Mutating a nanobody against CysO-cysteine peptidase

The target was the bacterial CysO-cysteine peptidase: MTTATSAQHRIRITRAVRERLEQEARAAAPFECCGFLAGRGDLIHALYPLRNVAERPTVEYFADVREVLAAFRTMRARGEELLGIYHSHPTSAAFPSVTDIERAYYPEAVYFIISLQPALDLRAYRIISGKVEAVAVEIVEGA

The starting nanobody, numbered sequentially along its chain, was: QVQLQESGGGLVQAGGSLRLSCAASGNSISNYSVGWYRQAPGKEREFVAAINKYGNTAYADSVKGRFTISRDNAKNTVYLQMNSLKPEDTAVYYCASFGTDYWGQGTQVTVSS

Computed backbone of the complex, before any changes:
Amino acid sequence: MTTATSAQHRIRITRAVRERLEQEARAAAPFECCGFLAGRGDLIHALYPLRNVAERPTVEYFADVREVLAAFRTMRARGEELLGIYHSHPTSAAFPSVTDIERAYYPEAVYFIISLQPALDLRAYRIISGKVEAVAVEIVEGA
Amino acid sequence: QVQLQESGGGLVQAGGSLRLSCAASGNSISNYSVGWYRQAPGKEREFVAAINKYGNTAYADSVKGRFTISRDNAKNTVYLQMNSLKPEDTAVYYCASFGTDYWGQGTQVTVSS
């Protein structure tokens, strides 16, 4: 890869994945859901839900390590890259909490947060050294 | 579409117990979290307890240690066992799953002193 990091300013997600993400968040509420978003280049076309095993799963997330490892194996088998990490905020805004910022262990990934209240809101961020930068999300019709 | 129906409410003396049921119909509830909420007259609806598809639970501080939420996926039902009831627990209790955007009509729990 010889290109600049221009993909950090925008990321694309298929409508199917966006809809699946809403379904996951609604099915889990009032618990936070979490998982991986995968694809190629700047296009996310796959969603890997992961079990939230946090101690307080209505206000935080922590993905099950065994499922994380299984998801990575599946992505490799399918030729997919990890492009995003998502979780839901069932009752708060789509902005990373202090805990979300502290646990952003994958600085190369785009962090997606879907909020259910007051209305459905999907936002994306890069979190690097504790600094939060918004990433524009484009929904595309591709498969 | 999943539809939820609450039952099991009633009048009970303080210190007593009740078991509420949230029976689901239409489709399986096994992939959804289910929550119990309550509303006393003149107050806002408040969270009581929830259980996710893995069996993990969450409780409001006011009911921890007294209430137990459980699920029986074979019966497509979620239960709320309420022990050591207090007059402050008097309310209409609702179960809900946000994946279905459905609230039941509720079941009345009245705890007399």

All structures and binding outcomes here were predicted computationally rather than measured.

The first step was A50V+Y54I, in the binder's CDR2, where Ala50 lay against target Pro30 and Phe31, and Tyr54 against target Arg51. Predicted binding was severely impaired. The variant could not be placed reliably; valine may have crowded the target, or the tyrosine ring may have been missed.

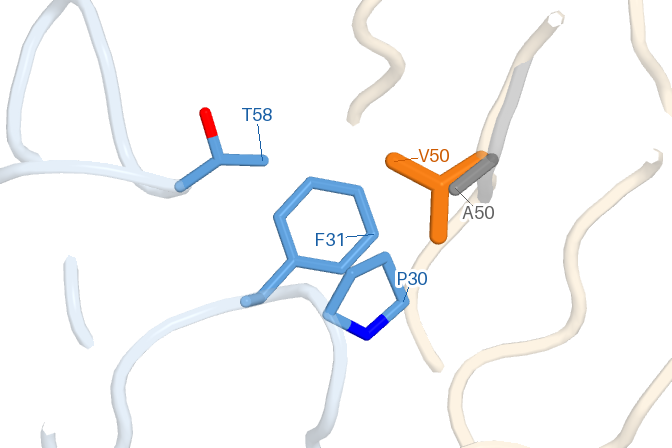
A50V on the earlier pose, with the old side chain gray, the new orange, and target Pro30, Phe31 and Thr58 blue. These views use one predicted model apiece and draw its polar contacts as dashes; the discussion ignores those that don't recur across predictions.

A58L+F98Y changed Ala58, which touched target Phe31, and CDR3's Phe98, which touched target Ala29. It seemed to leave modelled affinity far lower. No dependable complex emerged, and either larger side chain may have lacked room.

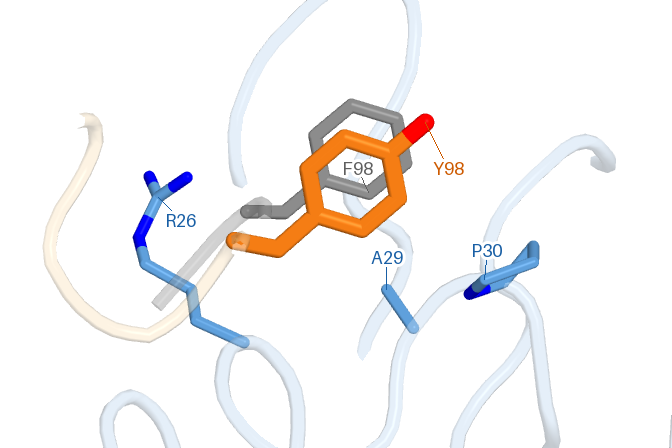
F98Y beside target Arg26, Ala29 and Pro30.

Next came S33V+N56S. In CDR1, Ser33 hydrogen-bonded to the backbone of target Ala27 and Ala28 and rested against Ala28 and Phe31, while binder Asn56 only grazed the target. Versus the working design, the variant was predicted to bind far worse. Its placement was uncertain, but valine, branched and lacking a hydroxyl, plausibly suited that close backbone approach poorly.

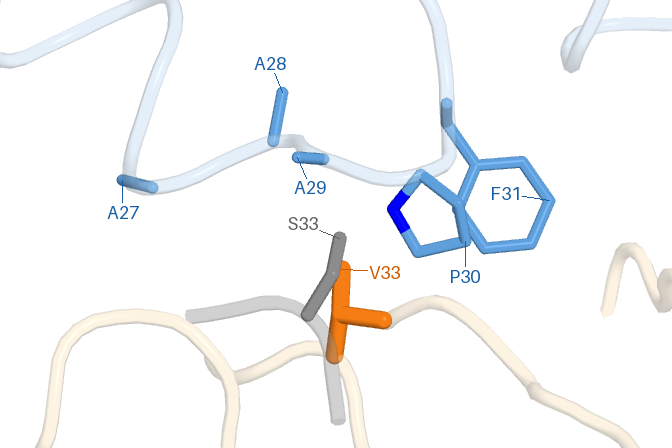
S33V along target Ala27 to Phe31.

Y54F+F98Y removed a hydroxyl from the ring on target Arg51 and added one to the ring on target Ala29. Introduced together, these were a large setback for computed binding. No clear binding mode remained. F98Y had now featured in two losses, though never alone.

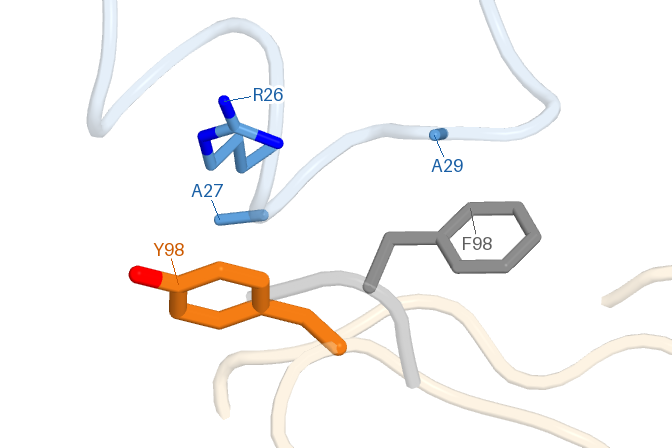
F98Y near target Arg26, Ala27 and Ala29.

Y54L+F98L replaced those same rings, on target Arg51 and Ala29, with leucines. The variant was expected to associate much less readily than the working design. It found no convincing pose, suggesting that hydrophobicity could not substitute for a flat ring at one or both sites.

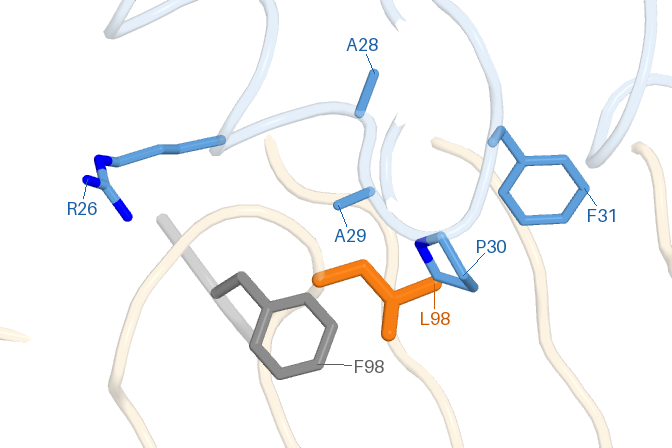
F98L on the earlier pose, with target Ala29, Pro30 and Phe31.

V34M+N56S paired Val34, which had no steady target contact, with Asn56, which brushed target Phe31, Arg51 and Asn52. Predicted binding improved, and this became the working design. Met34 still made no steady contact and Ser56 skimmed target Phe31, but binder Phe98 gained target Pro30, and Gly99's hydrogen bond to target Arg26 was no longer backbone to backbone. The loops may have settled differently, though neither mutation can be credited alone.

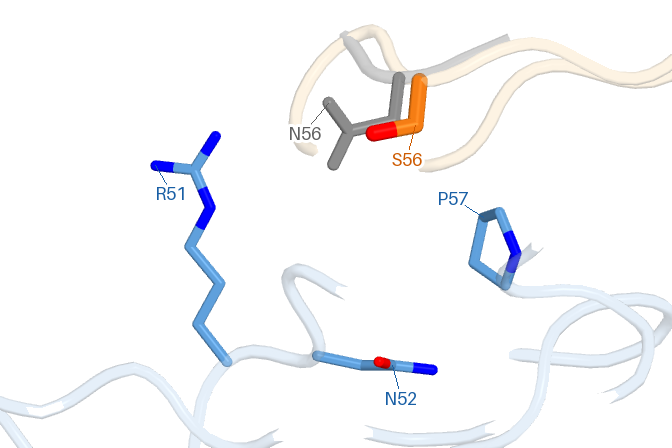
N56S near target Arg51, Asn52 and Pro57.

N52W+F98M altered binder Asn52, which sat on target Phe31, and Phe98, on target Ala29 and Pro30. Computed affinity appeared to fall steeply. Without a trustworthy pose, tryptophan's bulk and the lost phenyl ring both remained possible causes.

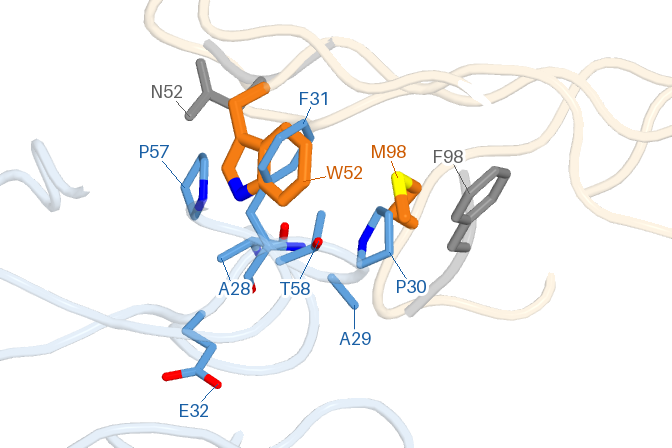
N52W+F98M on the earlier pose, around target Ala29, Pro30 and Phe31.

Y32F+T57D involved Tyr32, against target Ala27, and Thr57, at the fringe of target Phe31. The variant was predicted to bind about as well as the working design, which was retained. Both contacts persisted, so the Tyr32 hydroxyl was probably dispensable.

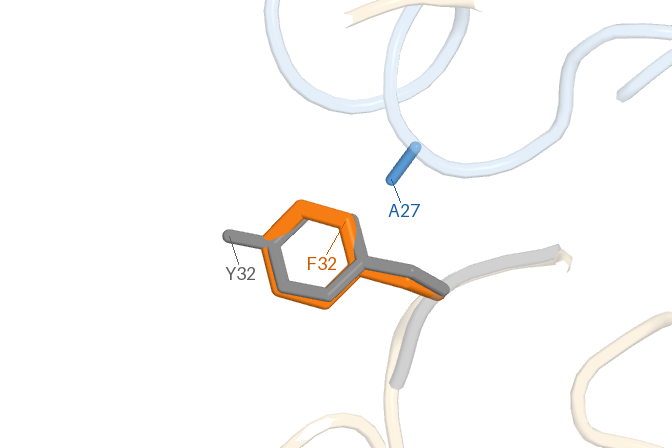
Y32F beside target Ala27.

S33V+N52A changed the serine bonded to the target backbone and the binder asparagine on target Phe31. Together they were a major setback for modelled binding. The interface could not be defined. This second loss with Val33 strengthened the suspicion that serine fitted better, although trimming binder Asn52 could also have mattered.

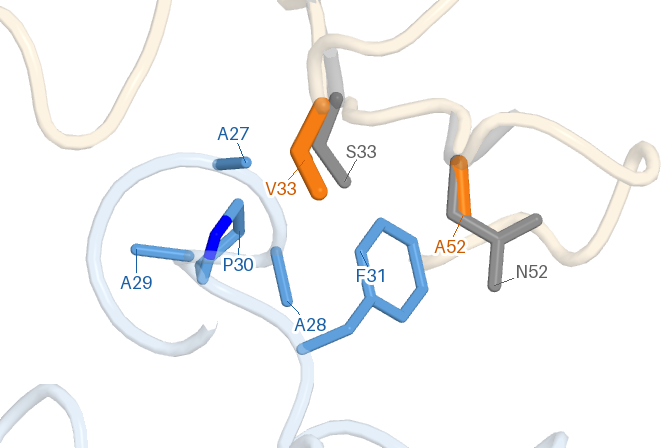
S33V+N52A on the earlier pose, along target Ala27 to Phe31.

T100Y changed a CDR3 threonine that scarcely reached target Arg26. The variant was predicted to associate more readily and became the working design. Tyr100 lay against target Arg26 and Ala27, while binder Tyr32 lost its contact with Ala27. Covering the end of that target helix with a broad ring apparently outweighed the loss.

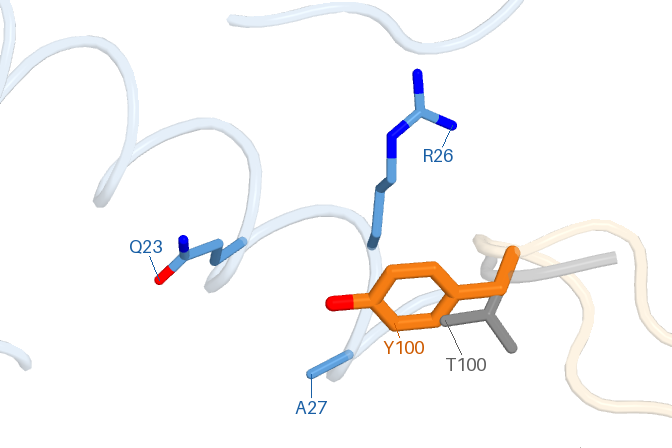
T100Y with target Gln23, Arg26 and Ala27.

S56D+Y100R replaced that tyrosine on target Arg26 and Ala27, along with Ser56, then lightly touching target Phe31 and Arg51. Computed binding improved, and both mutations were carried forward. Asp56 formed a salt bridge with target Arg51, Arg100 only grazed target Arg26, and binder Tyr32 regained Ala27. The charge pair seemed the likeliest explanation, but it was not tested alone.

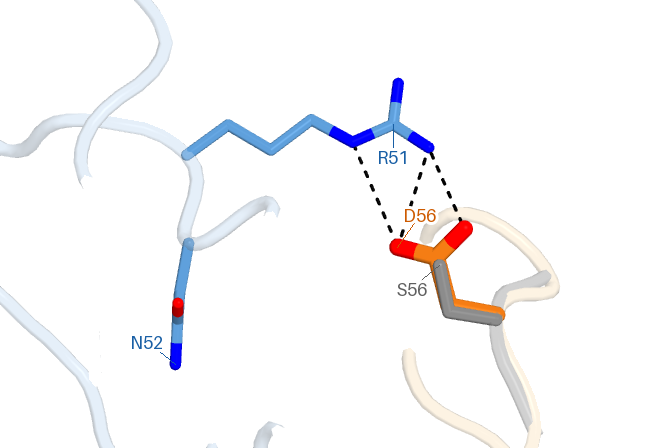
S56D beside target Arg51 and Asn52.

Y54N+D56Q changed both partners of target Arg51, the ring lying against it and the carboxylate paired with it. This appeared to leave predicted affinity far lower. No reliable complex was obtained; presumably two neutral amides could not stand in for an aromatic face and a negative charge.

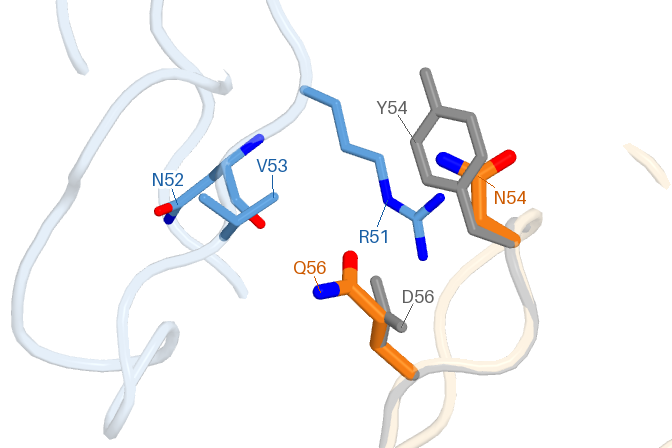
Y54N+D56Q on the earlier pose, near target Arg51, Asn52 and Val53.

In I51V+G99Y, the original isoleucine brushed target Phe31 and the glycine's backbone hydrogen-bonded to target Arg26. Against the working design, the variant was modelled to bind far worse. Val51 kept its glancing contact, and Tyr99 lay on target Arg26 and Ala27 with a backbone-to-backbone bond to Arg26, but binder Phe98 lost a contact it had acquired with target Thr91. A side chain at 99 may have shifted CDR3, costing more than it added.

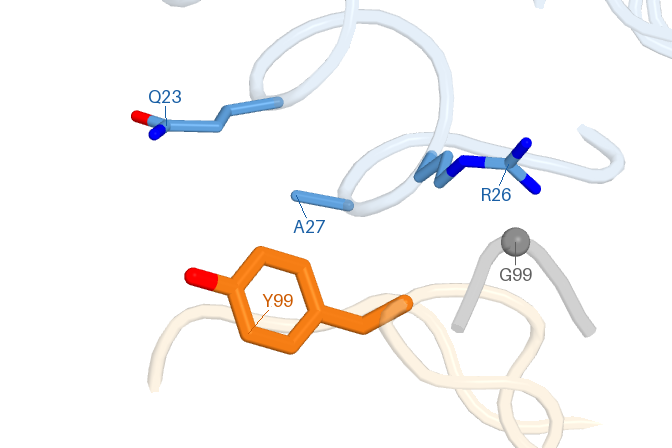
G99Y with target Gln23, Arg26 and Ala27, the old binder overlaid on the new pose.

Y54E+R100T exchanged the tyrosine on target Arg51 and the arginine skimming target Arg26. In this binder, the pair was a large setback for predicted binding. Glu54 still lay against Arg51 but formed no salt bridge, Thr100 remained peripheral, and Phe98 lost target Thr91. Perhaps a second acid near Asp56 was a poor trade for the ring, though the return to Thr100 may have contributed.

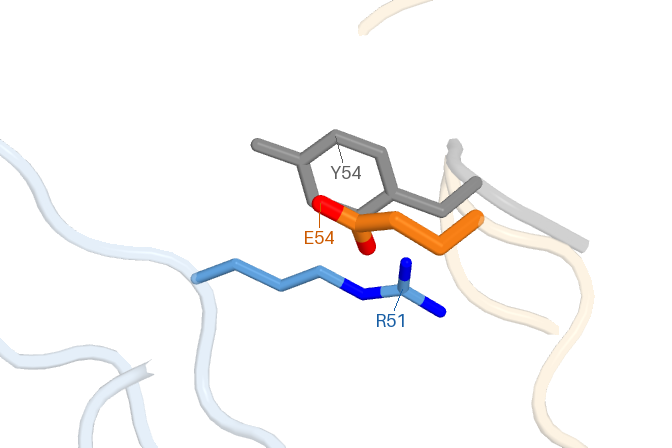
Y54E beside target Arg51.

D56G+G99A altered the aspartate bridged to target Arg51 and the glycine bonded to target Arg26. The variant was expected to associate far less readily than the working design. Both interactions disappeared, leaving only glancing contacts, and Phe98 again lost target Thr91. The missing charge, the added methyl group or both could have been responsible.

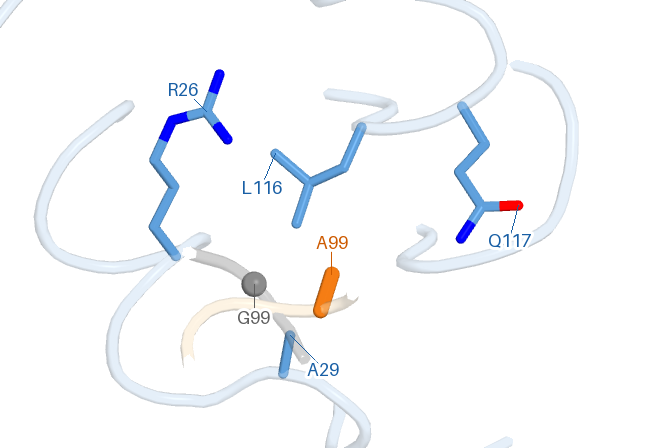
G99A among target Arg26, Ala29, Leu116 and Gln117.

N52F changed only the binder asparagine resting on target Phe31. Predicted binding was greatly impaired. As with tryptophan and alanine there, no credible pose emerged, suggesting that the site suited a modest polar side chain despite its aromatic neighbour.

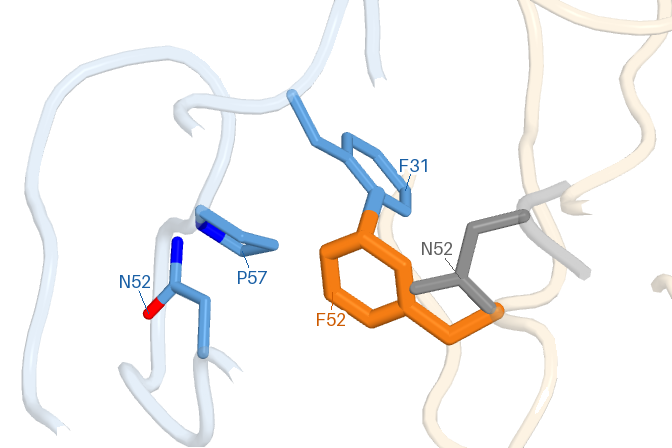
Binder N52F near target Phe31, Asn52 and Pro57.

The best design carried V34M+N56D+T100R and was predicted to bind far better than the start, with a confidently modelled interface: QVQLQESGGGLVQAGGSLRLSCAASGNSISNYSMGWYRQAPGKEREFVAAINKYGDTAYADSVKGRFTISRDNAKNTVYLQMNSLKPEDTAVYYCASFGRDYWGQGTQVTVSS

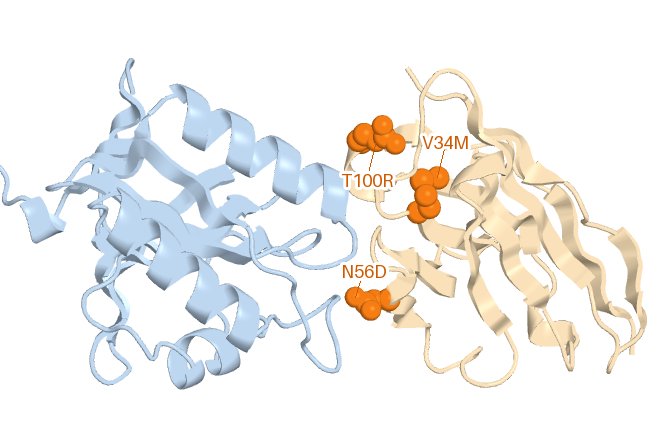
The final complex, with the target pale blue, the binder pale orange, and side chains differing from the start as orange spheres.

The predictions favor a close fit around the target's helix end and loop, from Arg26 to Phe31. That means compact binder residues around Phe31 (Ser33, Ala50, Asn52 and Ala58), with Ser33 hydrogen-bonding to the target backbone, and an aromatic ring at 32 against target Ala27. They favor Tyr54 and a negatively charged Asp56 on target Arg51, Phe98 against target Ala29, Pro30, Thr91 and Gln117, and glycine at 99 bonding to target Arg26. Binder position 100 appears more tolerant. The clearest thing to avoid is a bulky ring at binder 52. On the less direct evidence of paired mutations, the predictions also disfavor enlarging 33, 50, 58 or 99, replacing Tyr54 or Phe98, and removing the charge at 56.